Client: The target is an ABM domain-containing protein from Rhizobiaceae: MPSSKSDEQHLIVEFKTSTRNRDRVNALLQEFVGPAREEEGCLYYNLYQRSDEPNTFFILDGWANEEAAARHGESANVKRVLEPLLPLLVSPPSIIVSSRISD

The starting binder is this nanobody, numbered sequentially along its chain: EVQLVESGGGVVQPGGSLRLSCAASGFTLSDYYLYWYRQAAGIERELIASILPFDLTWYVDSVKGRFTISRDNSENTMYLQMNSLRAEDTGLYYCARDKRPFNDRYGSPDPSDYYWGQGTLVTVSS

In silico complex, binder last:
């Protein structure tokens, strides 16, 4: 049993917006990606637009441990992007925590 | 022990204002995700306002510009200022706290696991 697997934190984060705000939300969400990938403990950080509902975006991100994930969530860059982002959403972001069960 | 107690509900005419309070005990209010929900008769509870990390706020479209969520850390109390009230705003208003503190963003998000108050009734009628 690899001990790193049991320490990992994997997230699916959903952002829903309106057609009017879609392009701006896309641009703001892009600003998460580069800086997050440079953070210690970031395993992956990928942004997706839902193909059949383009007003919906997902971030799938993985972290080596809980501390790395918490540090990301408390980072200045996350605060900076969330501030203009939140008024553009039709709901607050939805966060799903997952465990990796494949090797 | 975590407790949330809402107050400030009442009867008001359309166009009027009310300020709801949510007195919290057993935790530091600024450390958690906090919510206001409302429930009209025969309808599921609706999330209407949230305080998120960094004291950022989110509002459902039907209340944007009319409702303001805020908090007073010295009183450990969250507020909902409701202006320009409409008949459609009638319902039971609940405050809620996520189980997750802000620094544990990655817990299981399940509204059935929130701490809930008992609700305060708001009636908007002419």
């Amino acid at each position: 049993m690899p001990s790193s697997k049991s320490d990992e934190q994997h997230l699916i984060v959903e952002f829903k917006t309106s057609t009017r705000n879609r392009d701006r939300v896309n641009a703001l969400l892009q600003e998460f990606v580069g800086p997050a990938r440079e953070e210690e403990g970031c395993l992956y950080y990928n942004l997706y637009q839902r193909s059949d509902e383009p007003n919906t975006f997902f971030i799938l991100d993985g972290w080596a441990n809980e501390e790395a994930a918490a540090r990301h969530g408390e980072s200045a860059n996350v605060k900076r992007v969330l501030e203009p982002l939140l008024p553009l959403l039709v709901s607050p972001p939805s966060i799903i925590v997952s465990s990796r069960i494949s090797d | 022990e975590v407790q949330l107690v809402e107050s400030g509900g009442g009867v008001v005419q359309p166009g009027g204002s009310l300020r709801l309070s949510c007195a919290a005990s057993g935790f530091t209010l600024s450390d958690y995700y906090l919510y206001w929900y409302r429930q009209a008769a025969g309808i599921e509870r609706e999330l209407i306002a949230s305080i998120l990390p960094f004291d950022l706020t989110w509002y459902v479209d039907s209340v944007k510009g009319r409702f303001t969520i805020s908090r007073d850390n010295s009183e450990n109390t969250m507020y909902l200022q409701m202006n320009s009230l409409r008949a459609e705003d009638t319902g039971l208003y609940y405050c809620a706290r996520d189980k997750r503190p802000f620094n544990d963003r990655y817990g299981s998000p399940d509204p059935s696991d929130y701490y809930w108050g008992q609700g305060t009734l708001v009636t908007v009628s002419s």

Consultant: Every structure and binding outcome here is computed rather than measured.

Client: How should a nanobody mutant with p.Trp58Thr and p.Pro109Leu be ranked against the starting design?

Consultant: Far below it in predicted binding. The binder's Trp58, in CDR2, hydrogen-bonds to the backbone of target Leu89 and rests against Val90, Ser91 and Pro92 in the same loop. Pro109, in CDR3, only grazes target Ile95 and Ile96. The mutant cannot be placed reliably on the target, so its contacts are unknown, and this pair alone cannot show which substitution is responsible.

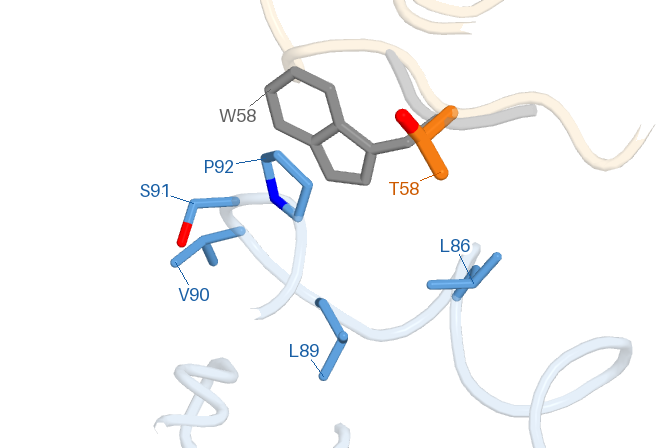
The p.Trp58Thr site near target Leu89 to Pro92, with the mutant laid onto the earlier pose, the old side chain gray, the new one orange and target residues blue. Here and below, any dashes link polar atoms that lie close in one sampled model; some don't hold up in repeat predictions, and the text doesn't count them.

Client: If we make p.Trp58Asp alone, do we lose affinity?

Consultant: Yes, predicted affinity falls sharply, and no dependable pose emerges. Aspartate is short and charged, so it probably cannot cover the target loop as the indole ring does, and it has no side-chain donor for the backbone of target Leu89.

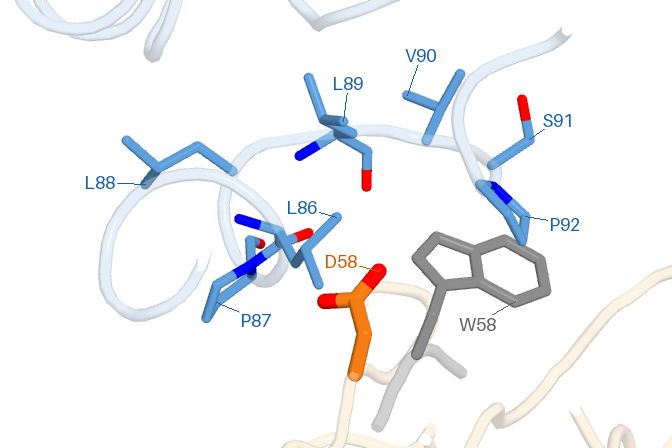
The p.Trp58Asp site beside target Leu86 to Pro92.

Client: Where does p.Trp58His with p.Gly107Trp land relative to the current lead?

Consultant: Far below it in the predictions, with no trustworthy placement. Histidine can donate a hydrogen bond but offers less surface than tryptophan. Gly107, in CDR3, only brushes target Val97, and the effect of adding bulk there cannot be separated out.

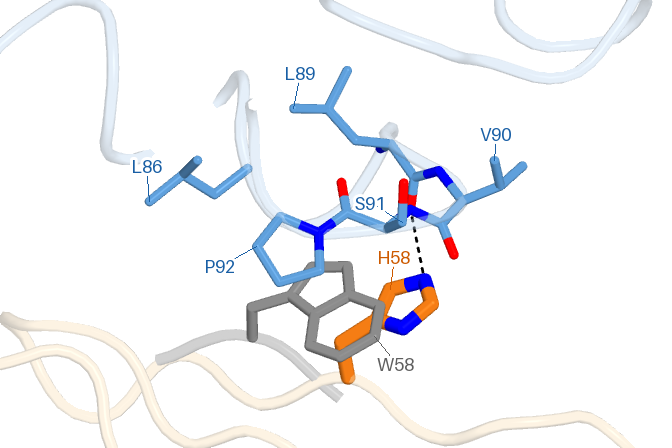
The p.Trp58His site with target Leu86 and Leu89 to Pro92.

Client: I only have budget for mutants that improve binding. Does p.Trp58Tyr with p.Tyr106His qualify?

Consultant: It doesn't; predicted binding drops steeply. The binder's Tyr106 has just a glancing contact with target Ile95 and Val97, and the mutant's pose is unresolved. An aromatic ring at binder position 58 may not be enough, although His106 could share the blame.

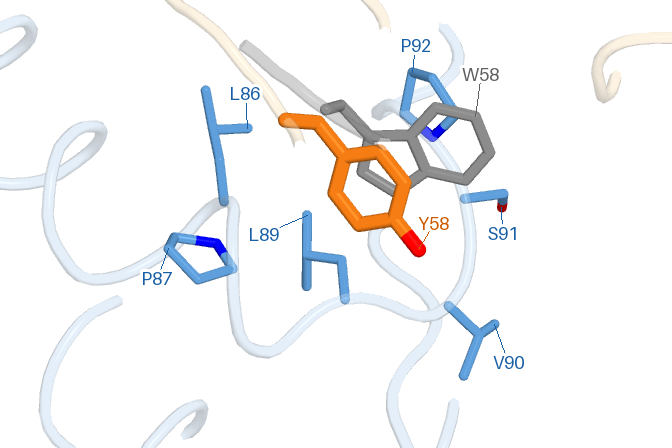
The p.Trp58Tyr site with target Leu86, Pro87 and Leu89 to Pro92.

Client: How should p.Trp58Leu be ranked against the current lead?

Consultant: Far below it, as modelled, again without a reliable pose. Leucine is hydrophobic but lacks both the flat ring and the donor, which suggests that the target loop needs more than a greasy neighbour.

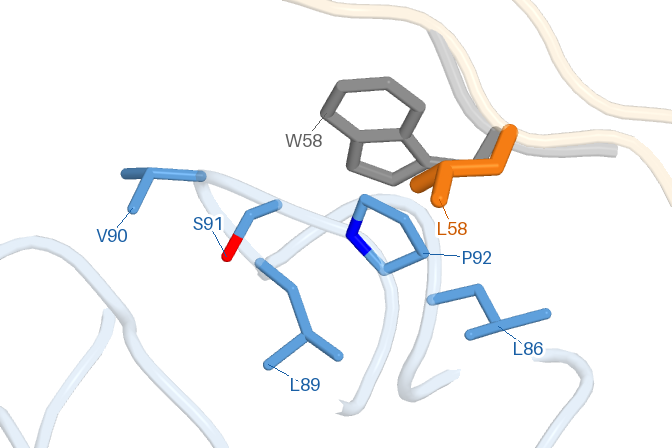
The p.Trp58Leu mutant laid onto the earlier pose, near target Leu89 to Pro92.

Client: If we make p.Asn103Tyr, do we lose affinity?

Consultant: No, predicted affinity is about the same. In CDR3, Asn103 skims target Ala70 and Glu74, while tyrosine skims target Gln9, Glu66 and Val97. A backbone hydrogen bond appears between binder Arg105 and target Val97, but brings no clear benefit. The starting design remains the current lead.

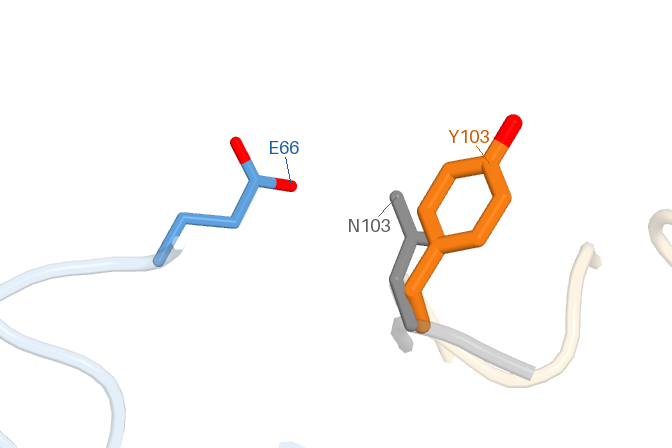
The p.Asn103Tyr site near target Glu66, with the old binder laid onto the new pose.

Client: Where does p.Leu52Gly with p.Trp58Tyr land?

Consultant: Far below the current lead in predicted binding, with no credible pose. Glycine removes a CDR2 side chain that leans on target Leu86, and tyrosine replaces the indole. Both may hurt, but this mutant isolates neither.

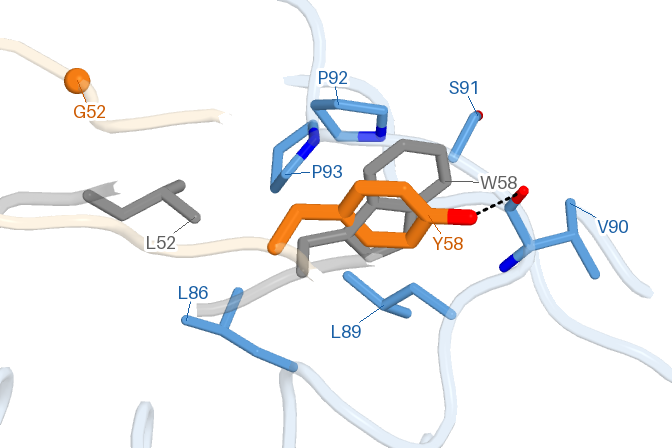
The p.Trp58Tyr and p.Leu52Gly sites with target Leu86 and Leu89 to Pro93.

Client: Does p.Pro109Leu alone qualify for my budget?

Consultant: It qualifies; predicted binding goes up greatly. Where the binder's proline grazes target Ile95 and Ile96, leucine packs against target Pro92 and Ser94. Binder Arg105 also gains a hydrogen bond to the backbone of target Ala69, and binder Gly107 pairs backbone to backbone with target Ile95. Removing the rigid proline may let CDR3 settle along that strand. This becomes the current lead, and the earlier loss alongside p.Trp58Thr now points to the missing tryptophan.

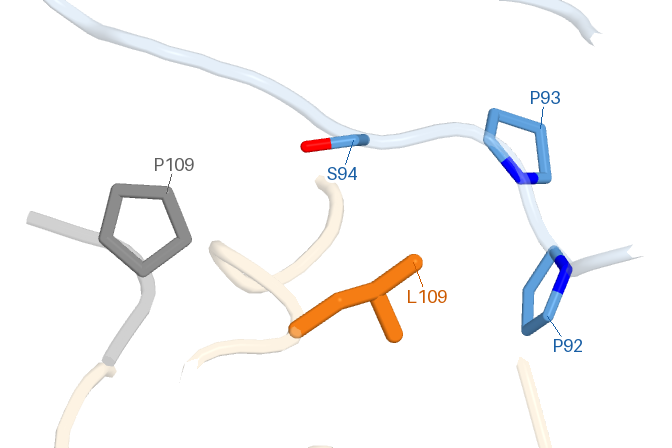
The p.Pro109Leu site with target Pro92, Pro93 and Ser94, the old binder laid onto the new pose.

Client: How should p.Arg105Gly with p.Gly107Met be ranked?

Consultant: Level with the current lead, by prediction. Binder Arg105 packs against target Leu11 and bonds to target Ala69, whereas glycine keeps only faint contacts. Binder Met107 retains the backbone bond to target Ile95 and adds packing against target Pro92. A loss and a gain may cancel, and the pair is not carried forward.

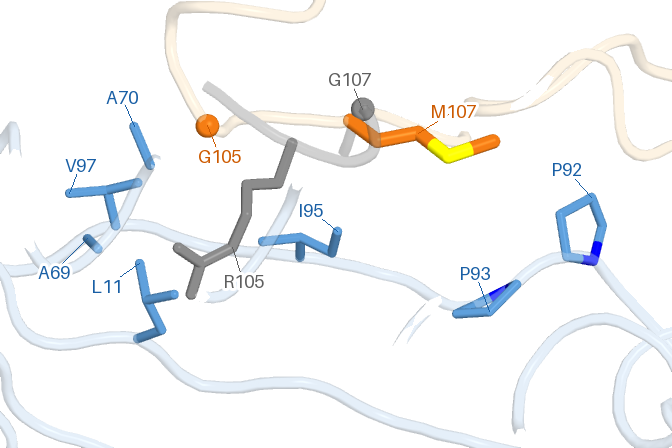
The p.Arg105Gly and p.Gly107Met sites with target Leu11, Ala69, Pro92 and Ile95.

Client: If we make p.Leu56Ile, do we lose affinity?

Consultant: Yes, computed affinity falls a long way. Leu56, in CDR2, lies against Leu82, Glu83 and Leu86 on a target helix. Isoleucine loses the Glu83 contact, while binder Leu52 comes off target Leu86 and binder Phe54 comes off target Val78. Branching next to the backbone probably disturbs the fit of the surrounding loop, even though size and hydrophobicity hardly change.

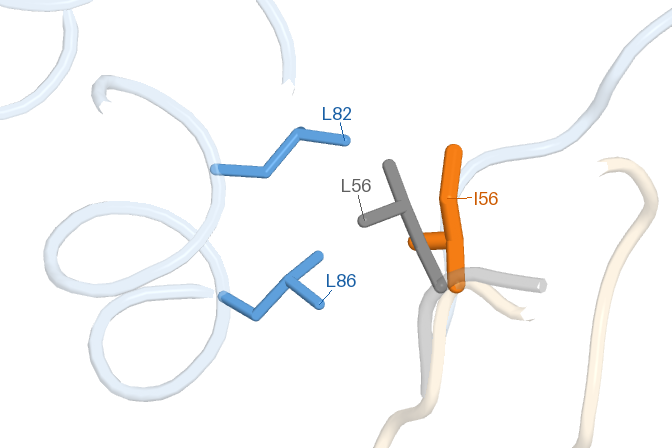
The p.Leu56Ile site with target Leu82 and Leu86, the old binder laid onto the new pose.

Client: Where does p.Tyr106Met with p.Ser108Phe land?

Consultant: Below the current lead in the predictions. Binder Phe108 packs against target Ile95 and Ile96, where serine only brushes the strand, but Met106 gives up most of the tyrosine's contact with target Ile95. The hydrogen bonds from binder Arg105 to target Ala69 and from binder Gly107 to target Ile95 also disappear. The new packing seemingly comes at the expense of CDR3's alignment.

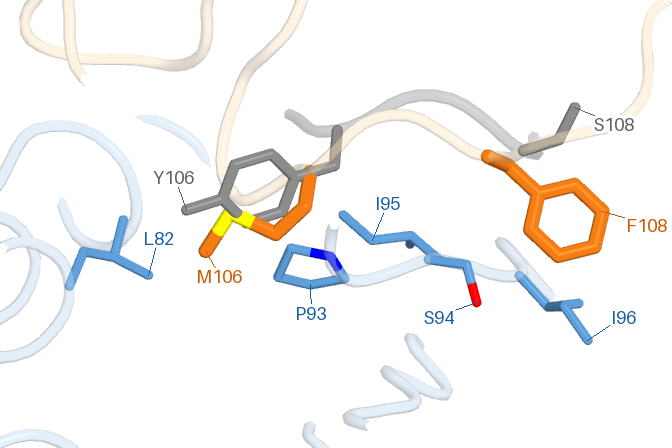
The p.Tyr106Met and p.Ser108Phe sites with target Leu82 and Pro93 to Ile96.

Client: Does p.Leu52Trp with p.Arg100Trp earn a place in the budget?

Consultant: It doesn't; expected binding goes down. Binder Trp52 keeps leucine's contact with target Leu86 and also reaches target Leu82 and Pro93, but binder Phe54 loses target Val78, perhaps through crowding. Binder position 100 has no lasting target contact with either side chain, though it could affect the shape of CDR3.

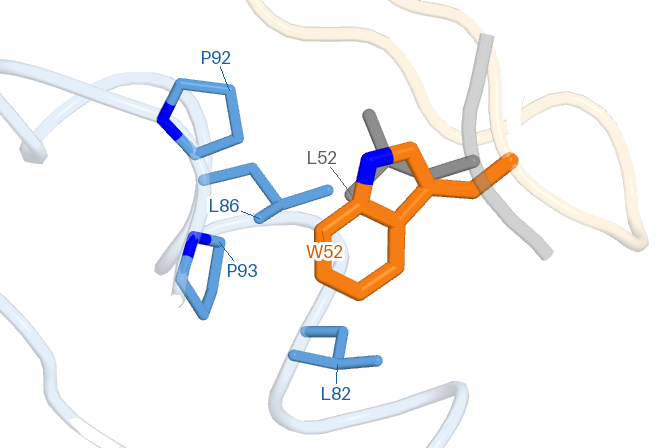
The p.Leu52Trp site with target Leu82, Leu86, Pro92 and Pro93.

Client: How should p.Pro53Leu with p.Gly107Met be ranked?

Consultant: Above the current lead in predicted binding, so both are carried forward. Binder Met107 keeps glycine's backbone bond to target Ile95 and adds packing against target Pro93 and Ile95, a nonpolar patch that plausibly suits a flexible hydrophobic chain. In CDR2, Pro53 has no steady contact, and leucine just reaches target Gly73. Binder Leu52 gains target Pro92, binder Phe54 gains target Leu82, and binder Asp104 no longer sits near the like charge of target Glu66. Neither substitution can take sole credit.

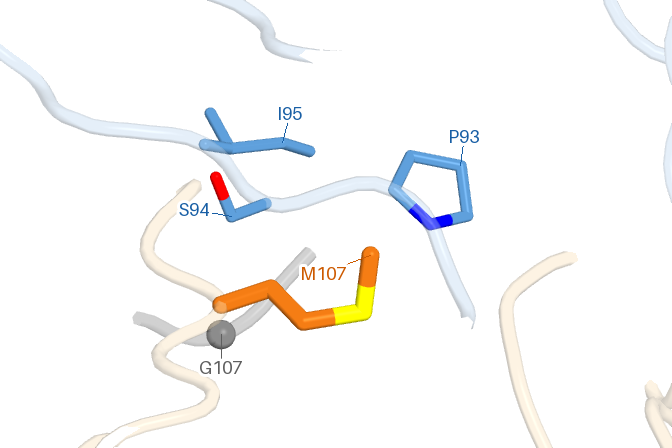
The p.Gly107Met site with target Pro93, Ser94 and Ile95.

Client: If we make p.Phe54Tyr and p.Met107Tyr, do we lose affinity?

Consultant: Yes, modelled affinity falls heavily. Binder Phe54 nestles among target Glu74, Val78, Lys79 and Leu82. Tyrosine there hydrogen-bonds to the backbone of target Gly73 and Glu74 but loses the hydrophobic Val78 and Leu82. Binder Tyr107 still touches target Ile95, yet loses the backbone bond and the contact with target Pro93. Either substitution may be at fault, and the new polar bonds apparently do not compensate.

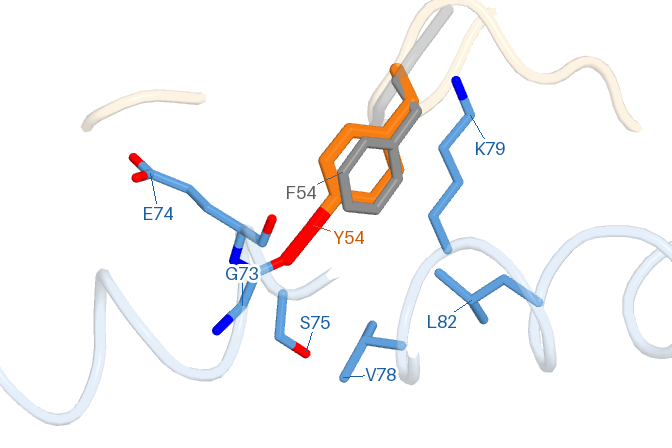
The p.Phe54Tyr site with target Gly73, Glu74, Val78, Lys79 and Leu82.

Client: Where does p.Thr28Ser land?

Consultant: On par with the current lead, as computed. Neither side chain at this CDR1 position makes steady contact with the target, which fits a neutral result. Threonine stays.

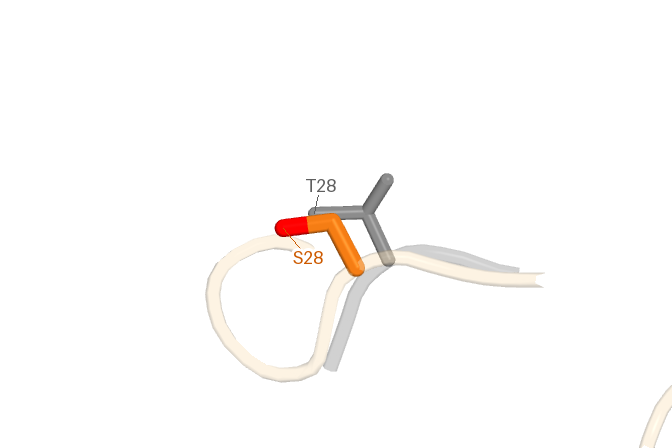
The p.Thr28Ser site, with no target residue close enough to draw.

Client: Does p.Asp98Gly with p.Asn103Ser qualify for the budget?

Consultant: It qualifies; predicted binding goes up, and both join the current lead. The contacts do not explain why. In CDR3, position 98 has no steady target contact before or after, and position 103 only grazes target Glu66 either way. Binder Met107 even loses its packing against target Pro93. An indirect effect on loop shape or charge is possible.

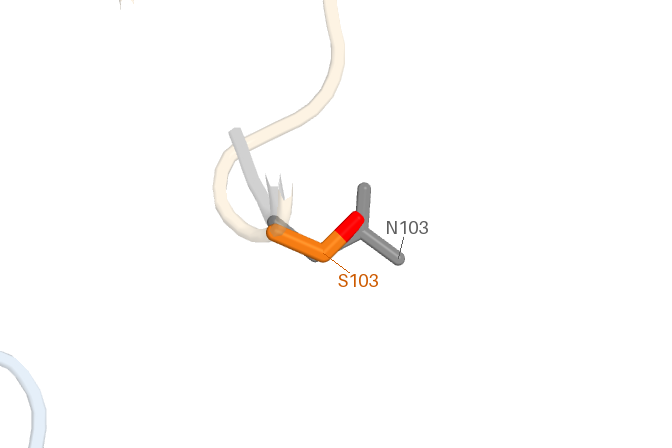
The p.Asn103Ser site, with no target residue near enough to show.

Client: How should p.Met107Trp be ranked?

Consultant: Below the current lead in predicted binding. The binder's methionine now lies against target Pro92 and Ile95. Tryptophan keeps the packing and backbone bond with Ile95 but loses Pro92, suggesting that a rigid ring follows this surface less well. Methionine stays.

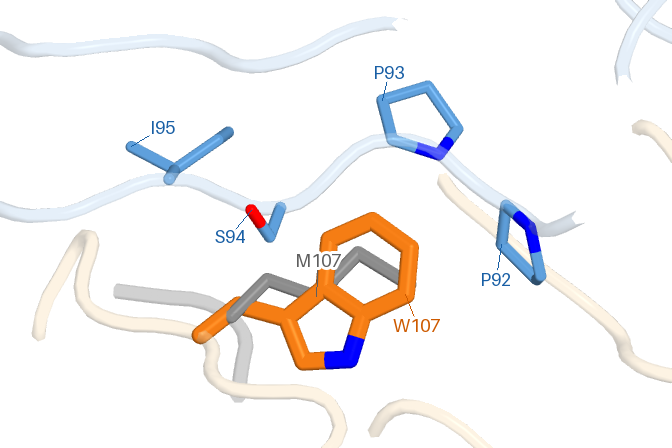
The p.Met107Trp site with target Pro92 to Ile95.

Client: Which design is best overall?

Consultant: The one carrying p.Pro53Leu, p.Asp98Gly, p.Asn103Ser, p.Gly107Met and p.Pro109Leu. It is predicted to bind far better than the start, with a confidently modelled interface. Its sequence is: EVQLVESGGGVVQPGGSLRLSCAASGFTLSDYYLYWYRQAAGIERELIASILLFDLTWYVDSVKGRFTISRDNSENTMYLQMNSLRAEDTGLYYCARGKRPFSDRYMSLDPSDYYWGQGTLVTVSS

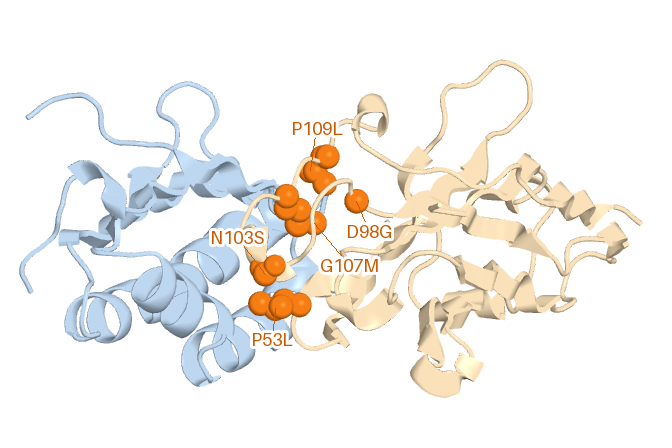
The whole final complex, with the target pale blue, the binder pale orange and side chains that differ from the start as orange spheres.

Client: What does this target want from a binder?

Consultant: The predictions favor hydrophobic packing supported by hydrogen bonds to the target's backbone. In CDR2, that means Trp58 against the target loop from Leu89 to Pro92, and Leu52, Phe54 and Leu56 over the largely helical target surface from Glu74 to Leu86. From the framework, Leu47 meets target Pro92 and Lys64 bonds to the backbone of target Pro87, though neither is varied here.

In CDR3, they favor leucine at 109 against target Pro92 and Ser94, and a flexible methionine at 107 with its backbone paired to target Ile95. In the final model, binder Tyr106 rests on target Ile96, while binder Arg105 hydrogen-bonds to target Gln9 and forms a salt bridge with target Glu66, so a long, positive side chain appears to suit that spot.

On the binder, the predictions argue against replacing Trp58, putting isoleucine at 56 or putting tryptophan at 107. Tryptophan at 52, tyrosine at 54 or 107, and methionine at 106 with phenylalanine at 108 also look unfavorable, though that evidence comes from paired substitutions. Added contacts tend to help here when the existing CDR2 packing and CDR3 backbone pairing survive.